Antibody variants against a 2-oxoglutarate oxidoreductase subunit

A lone tryptophan stands on a helix of the target, the putative delta subunit of a 2-oxoglutarate oxidoreductase from the PVC group. The site also takes in a helix bearing two methionines and the neighbouring cysteine-containing loops.

Target: MAVMAKLKINRQRCKSCQLCIVWCPRKNLKLDGTLNEAGVFPAVVIDPANCTGCGMCFVMCPDACIEIEG

Starting antibody Fv: VH: QVQLQQSGPRLVRPSQTLSLTCAISGDSISSSLFLLSWIRQSPSRGLEWLGRTYYSVYVFNDYAVSVKSRITVNPDTSRNQFTLQLNSVTPEDTALYYCARIDANNDDKNIPAFQYWGQGTLVTVSS VL: QSALTQPASVSGSPGQSITISCTGTSSDVGGFDMFNWYQQHPDKAPKVLLYEASKRASGVSSRFSGSKSGNTASLTISGLQAEDQADYHCSSVAFRTYTVFGGGTKLTVL

Predicted starting complex, target first:
Amino acid sequence: MAVMAKLKINRQRCKSCQLCIVWCPRKNLKLDGTLNEAGVFPAVVIDPANCTGCGMCFVMCPDACIEIEG
Amino acid sequence: QVQLQQSGPRLVRPSQTLSLTCAISGDSISSSLFLLSWIRQSPSRGLEWLGRTYYSVYVFNDYAVSVKSRITVNPDTSRNQFTLQLNSVTPEDTALYYCARIDANNDDKNIPAFQYWGQGTLVTVSS
Amino acid sequence: QSALTQPASVSGSPGQSITISCTGTSSDVGGFDMFNWYQQHPDKAPKVLLYEASKRASGVSSRFSGSKSGNTASLTISGLQAEDQADYHCSSVAFRTYTVFGGGTKLTVL
Repeated sequence: MAVMAKLKINRQRCKSCQLCIVWCPRKNLKLDGTLNEAGVFPAVVIDPANCTGCGMCFVMCPDACIEIEG
Repeated sequence: QVQLQQSGPRLVRPSQTLSLTCAISGDSISSSLFLLSWIRQSPSRGLEWLGRTYYSVYVFNDYAVSVKSRITVNPDTSRNQFTLQLNSVTPEDTALYYCARIDANNDDKNIPAFQYWGQGTLVTVSS
Repeated sequence: QSALTQPASVSGSPGQSITISCTGTSSDVGGFDMFNWYQQHPDKAPKVLLYEASKRASGVSSRFSGSKSGNTASLTISGLQAEDQADYHCSSVAFRTYTVFGGGTKLTVL
């Protein structure tokens, strides 16, 4: 079926700007409930199986926190 | 009911700073993820997004490359407003200026588009 | 030059259907379903019609529909009415979260 993309978010680099969340067409990102080392809630994937690997979040992240394998 | 009300001068001389204010009523600009933008419109360039400010944990700003060296957009949560400053204007900056807002939270009613617009301010840059 | 290309004008008669195209001109624009459409009457601010290429904003008539194929989004207005005479703008999100707009299309209802 659809290839499950492996989305990796660098927790500690994330500044909690939320732009990846805004622009995810599947609404598959959210802020985590646990702070990172910088004292903010980083972006995390809601359901890895729902990611299509489209790359929108990668191109939208101003801090280059996101990698997509697949 | 959310409303965006613009204010500021309509005539600015070349080399001066264009300053506009957008006041928001109906909710607080810091109460949710609101992307607060300035967009201008001219016959030669149509609609042109200039930049935005928004409050998450910090104030974040993003600016269009074409104006990045001259623009500042700032929120003022105490007055529930945000401002545009565009430095070193030329006649090419003459345009109808709008403030506009995207509601970017996870509410099912919110869409990734500019649902709210100010009334527009025609700014002429001329000697 | 806009990163999104629209025809400068289109026209139609009442009751007809018309379609306005919006094409991304680079790999940084138009590769996603993040096209929005706005209607703007004279002396008024734009009003959102469609978002994510095909979804209607609240209160927008079903006469307005949208689609996307490749880098081209299309807005179709069926059952054309006099009040549809307006400017229509597409927008999308470019690399690094910039919003870009097309040049706009003036619709004349004959």

Antibody residues are marked heavy or light, and all others are the target's. Numbering runs sequentially along each chain. Every structure and change in binding here is a prediction, not a measurement.

1. What verdict would you give heavy Leu33→Phe + light Arg96→Tyr for binding the target? Neutral; predicted binding is about flat. In CDR-H1, the phenylalanine adds Cys17 to leucine's contact with Gln18. In CDR-L3, the tyrosine only grazes Val59, where arginine makes a backbone hydrogen bond. Gain and loss may cancel, and the start remains the working design.

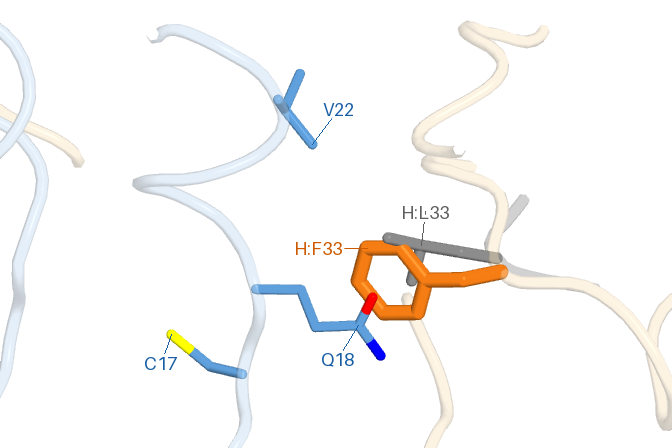
Heavy Leu33→Phe, old side chain gray and new orange, with target Cys17, Gln18 and Val22 in blue. Only one of the repeated predictions is pictured each time, with dashes for its possible hydrogen bonds; some don't hold up in repeat predictions, and the text doesn't count them.

2. Evaluate the effect of heavy Tyr54→Phe + heavy Ala104→Ile on affinity. Predicted affinity decreases, so neither is kept. The CDR-H2 tyrosine rests against Cys17 and Leu19, and the CDR-H3 alanine against Val22. The variant cannot be placed reliably on the target, so contacts do not explain the decline.

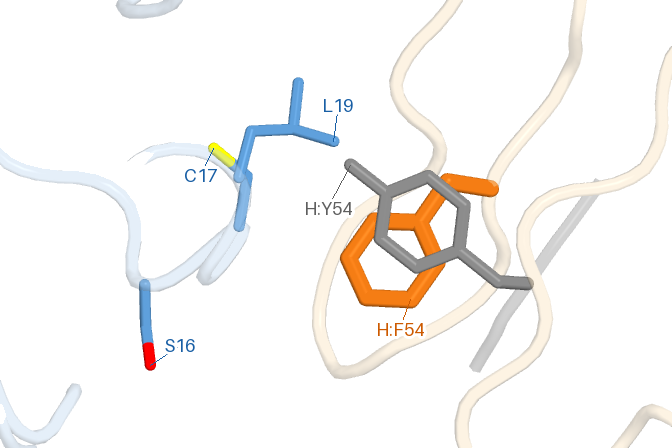
Heavy Tyr54→Phe beside target Ser16, Cys17 and Leu19.

3. Could you let me know whether heavy Tyr54→Arg + heavy Phe60→Tyr tends to improve or spoil binding? It tends to spoil modelled binding, and is dropped. The original CDR-H2 rings together cover Lys15, Ser16, Cys17 and Leu19. A charge beside Leu19 may be unwelcome, but the variant's geometry is uncertain and neither mutation is isolated.

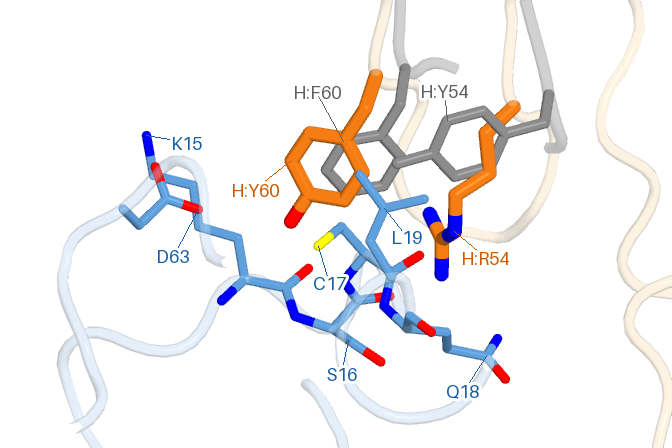
Heavy Tyr54→Arg + heavy Phe60→Tyr, laid onto the earlier pose, with target Lys15 to Leu19 and Asp63.

4. May I ask whether light Thr97→Ser is bad news for binding? No, the prediction is good news, and serine enters the working design. This CDR-L3 threonine touches Leu19 and Met60. Serine keeps Leu19 and trades Met60 for packing and a hydrogen bond with Trp23, while light Arg96 reaches Pro62. Shedding a methyl group may let the loop settle more closely.

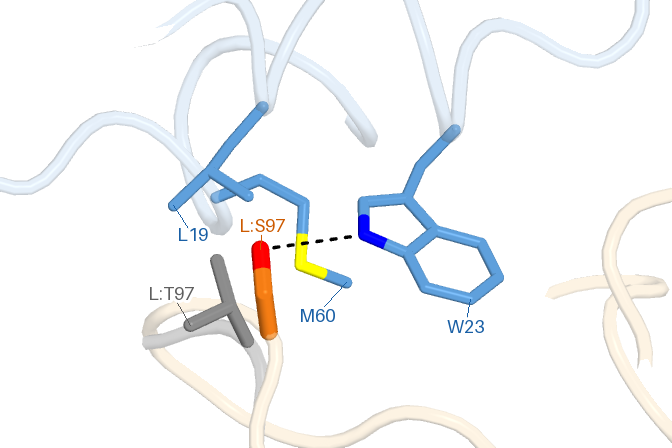
Light Thr97→Ser among target Leu19, Trp23 and Met60.

5. Can you tell me whether heavy Phe60→Trp + heavy Ala104→Phe improves or worsens binding? Neither; the computed effect looks neutral, and the working design stands. Tryptophan adds Lys15 to the Cys17 contact, and the new phenylalanine adds Ile21 to Val22. Lys27 gains a salt bridge with light Glu52, but also a like-charged neighbour in light Lys55. Wider contact brings no evident net benefit.

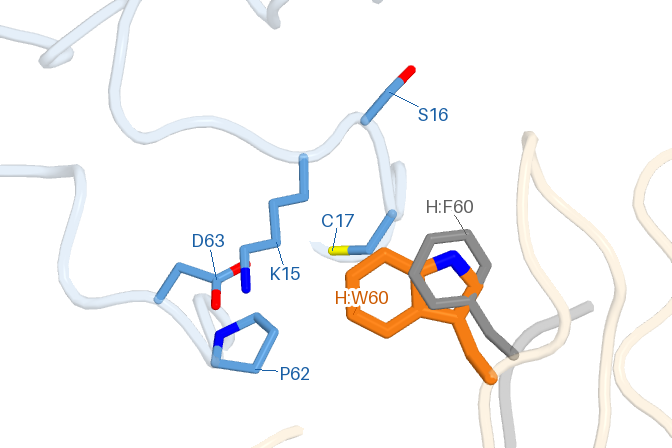
Heavy Phe60→Trp near target Lys15, Cys17, Pro62 and Asp63.

6. Say whether heavy Phe60→Tyr + light Val93→Phe raises binding. It does, by a large predicted margin, and both are carried forward. Where heavy Phe60 touches only Cys17, tyrosine also lies along Lys15 and Ser16 and hydrogen-bonds to their backbone. In CDR-L3, valine meets Trp23 and Met60, whereas phenylalanine meets only Met60, whose flexible, sulfur-bearing side chain suits an aromatic partner. The antibody shifts too, moving heavy Leu33 from Gln18 to Leu19 and the hydrogen bond of heavy Ser56 from the Ser16 backbone to that of Cys17. This variant alone cannot divide the credit.

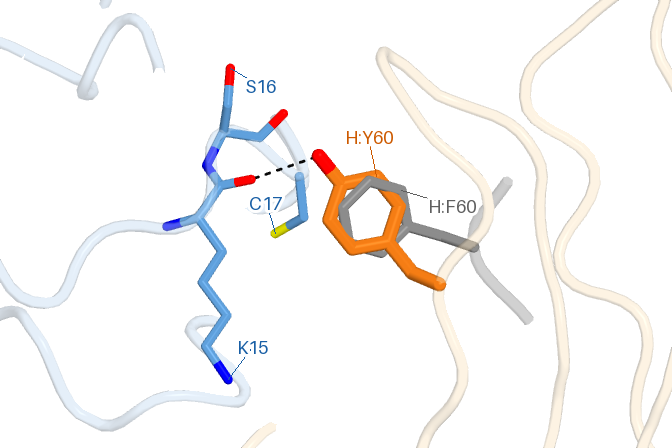
Heavy Phe60→Tyr alongside target Lys15, Ser16 and Cys17.

7. What verdict would you give light Ser97→Thr? Unfavourable; predicted binding goes down sharply, so serine stays. In this pose both residues touch Met60 and make a backbone hydrogen bond with Val59, so their own contacts do not explain the gap. Elsewhere, light Phe95 loses Ala64, and heavy Val57 loses Ser16 and Gln18. Again, the methyl group may hinder close seating.

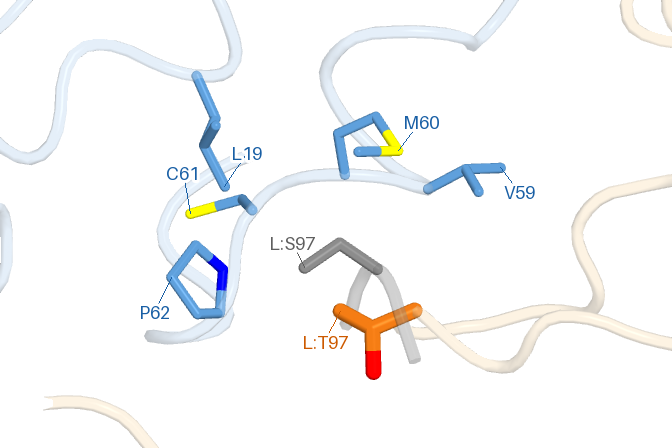
Light Ser97→Thr with target Leu19 and Val59 to Pro62.

8. Evaluate the effect of light Met34→Ile + light Ser97→Gln on affinity. Computed affinity decreases greatly, and the pair is discarded. In CDR-L1, isoleucine preserves methionine's contact with Met56. Glutamine loses serine's hold on Val59 and Met60, and neighbouring light Arg96 loses its backbone bond to Val59. That suggests little room at light position 97, though isoleucine may share the blame.

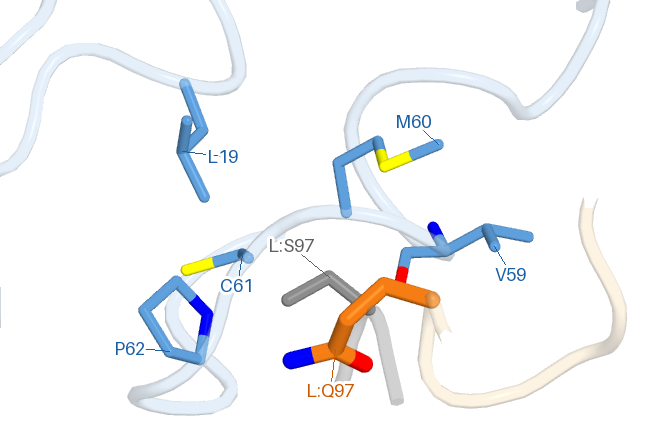
Light Ser97→Gln with target Leu19 and Val59 to Pro62.

9. Could you let me know whether heavy Tyr54→Phe + heavy Asp107→Arg tends to improve or spoil binding? It tends to improve predicted binding, and both join the working design. The CDR-H3 aspartate has no lasting partner, whereas the longer arginine lies across Trp23, Cys24 and Pro25 and hydrogen-bonds to the Trp23 backbone. Phenylalanine keeps Leu19 and exchanges Cys17 for Pro62, while heavy Tyr60 gains a hydrogen bond to Asp63.

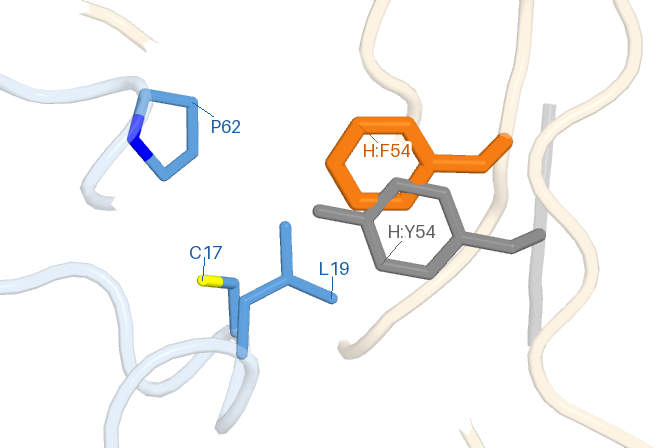
Heavy Tyr54→Phe beside target Cys17, Leu19 and Pro62.

10. May I ask whether light Arg96→Tyr is bad news for binding? Yes, it is predicted to be, so arginine stays. Both make the backbone bond with Val59 and touch Ala64. Tyrosine adds Phe58 but gives up packing against Pro62 and a hydrogen bond to its backbone. Arginine lacks that grip in the starting design, perhaps one reason variant 1 tolerates the same mutation.

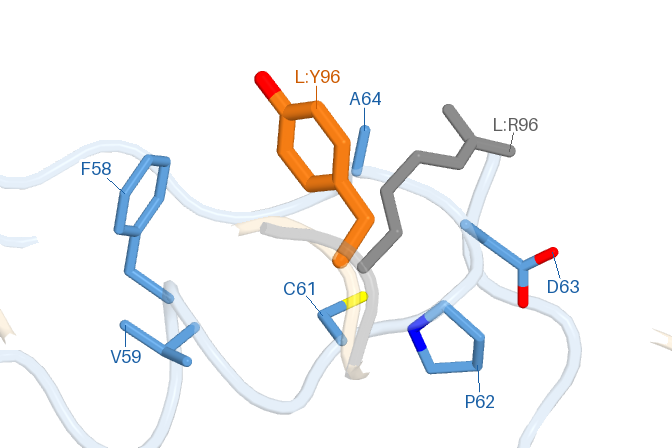
Light Arg96→Tyr near target Phe58, Val59, Pro62 and Ala64.

11. Can you tell me whether heavy Arg52→Ile + heavy Arg107→Phe improves or worsens binding? It worsens modelled binding severely, and both arginines are retained. Heavy Arg52 in CDR-H2 merely brushes Pro62, while heavy Arg107 spans Trp23 to Pro25 and donates a hydrogen bond that a phenyl ring cannot. Without a trustworthy structure for the variant, the cause remains open.

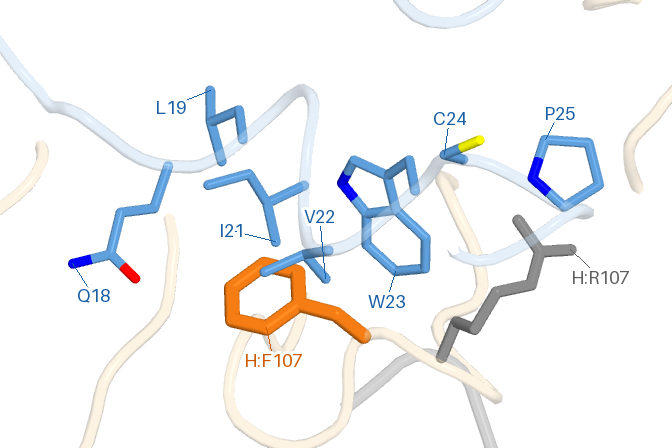
Heavy Arg107→Phe, laid onto the earlier pose, near target Ile21 to Pro25.

12. Say whether heavy Tyr60→Ala + heavy Pro112→Asn raises binding. It doesn't; expected binding falls steeply, and neither is kept. Alanine retains Pro62 but loses tyrosine's contacts with Cys17 and Asp63, including the hydrogen bond. In CDR-H3, asparagine touches Trp23 as proline does, yet heavy Arg107 slips off Cys24 and Pro25. The missing ring and a looser loop could both contribute.

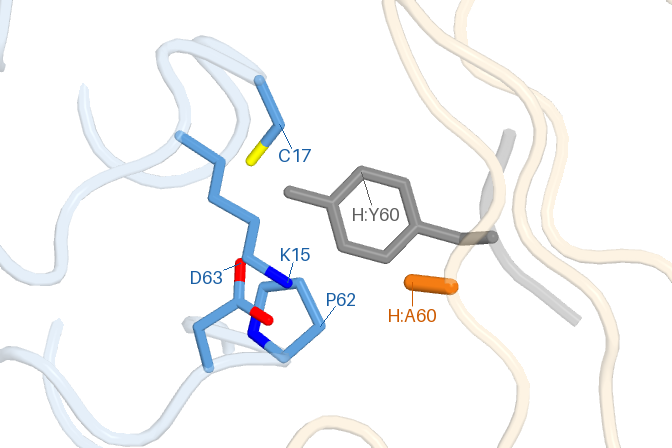
Heavy Tyr60→Ala with target Lys15, Cys17, Pro62 and Asp63.

13. What verdict would you give light Phe32→Tyr + light Arg96→Gly? Unfavourable; computed binding goes down, leaving the working design unchanged. In CDR-L1, tyrosine keeps Gly55 and Val59 but loses Cys54 and Phe58. Glycine preserves the backbone bond with Val59 but has no side chain to reach Pro62 or Ala64. Either loss could matter.

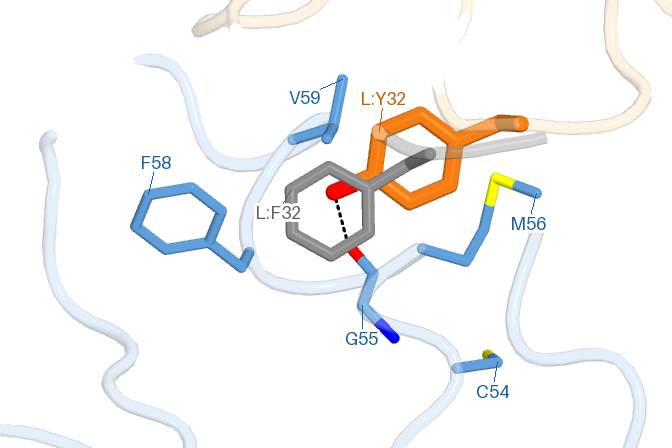
Light Phe32→Tyr beside target Cys54, Gly55, Phe58 and Val59.

14. Evaluate the effect of light Phe93→Val on affinity. Predicted affinity decreases greatly, so phenylalanine stays. Valine touches Trp23 as well as Met60, but the pose shifts, returning heavy Leu33 to Gln18 and heavy Ser56 to the Ser16 backbone. This isolates one mutation from variant 6 and suggests that the ring helps set how the whole antibody sits.

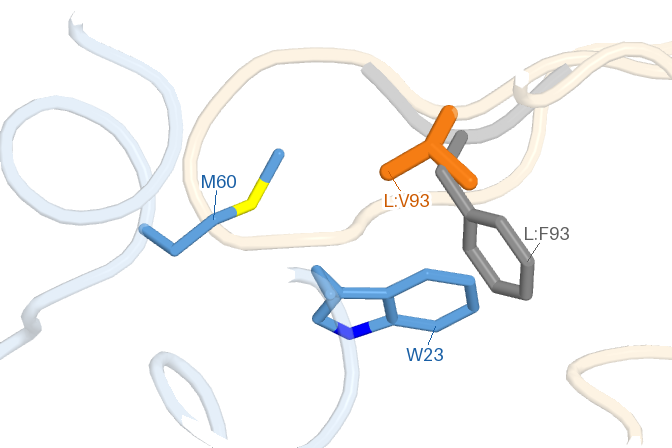
Light Phe93→Val, the old binder laid onto the new pose, with target Trp23 and Met60.

15. Could you let me know whether heavy Arg107→Asp tends to improve or spoil binding? It tends to spoil predicted binding, and arginine is kept. Aspartate loses the packing from Trp23 to Pro25 and the bond to the Trp23 backbone, probably because it is short and cannot donate that bond. This supports arginine's part in variant 9, while the value of heavy Phe54 remains unsettled.

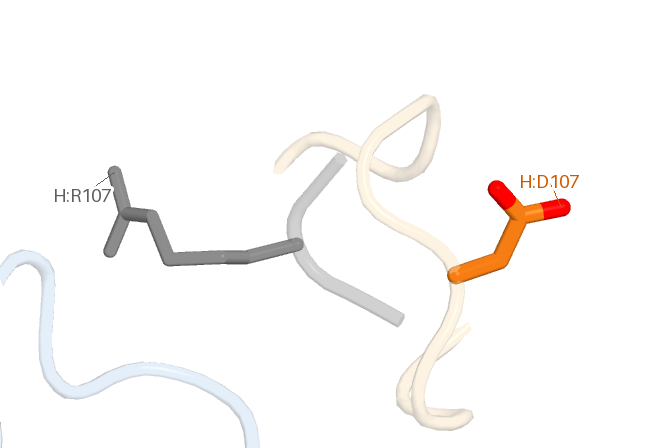
Heavy Arg107→Asp, the old binder laid onto the new pose, with no target residue close enough to draw.

The best design overall is variant 9, predicted to bind far better than the start. It carries heavy Tyr54→Phe + heavy Phe60→Tyr + heavy Asp107→Arg + light Val93→Phe + light Thr97→Ser.

Final design: VH: QVQLQQSGPRLVRPSQTLSLTCAISGDSISSSLFLLSWIRQSPSRGLEWLGRTFYSVYVYNDYAVSVKSRITVNPDTSRNQFTLQLNSVTPEDTALYYCARIDANNRDKNIPAFQYWGQGTLVTVSS VL: QSALTQPASVSGSPGQSITISCTGTSSDVGGFDMFNWYQQHPDKAPKVLLYEASKRASGVSSRFSGSKSGNTASLTISGLQAEDQADYHCSSFAFRSYTVFGGGTKLTVL

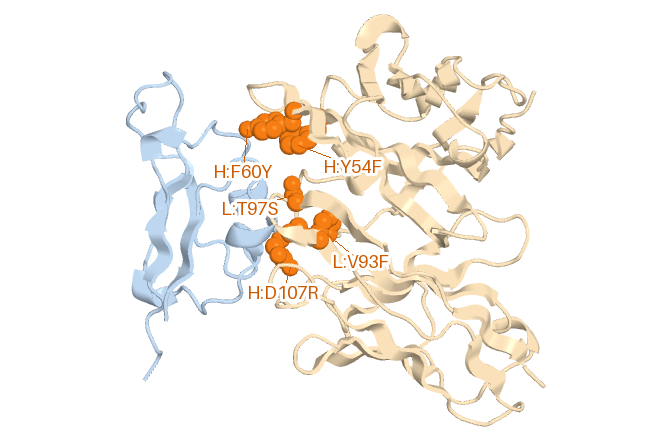
The final complex, target pale blue and binder pale orange, with side chains that differ from the start as orange spheres.

The predictions favour nonpolar cover over the target's two helices, bordered by hydrogen bonds to its backbone. The strongest single-position preferences lie in CDR-L3: aromatic light Phe93 against Met60, and small light Ser97 beside Val59 and Met60. Long hydrogen-bond donors suit two further places, light Arg96 at Pro62 and heavy Arg107 along Trp23 to Pro25. With less certainty, since they change only in paired mutations, the predictions also favour heavy Tyr60 between Cys17 and Asp63, heavy Pro112 on Trp23 and light Phe32 near Phe58 and Val59.

They disfavour threonine and probably glutamine at light 97, valine at light 93, and side chains that give up either arginine's hold on the target backbone. Added bulk is no reliable gain, even when it touches more of the target.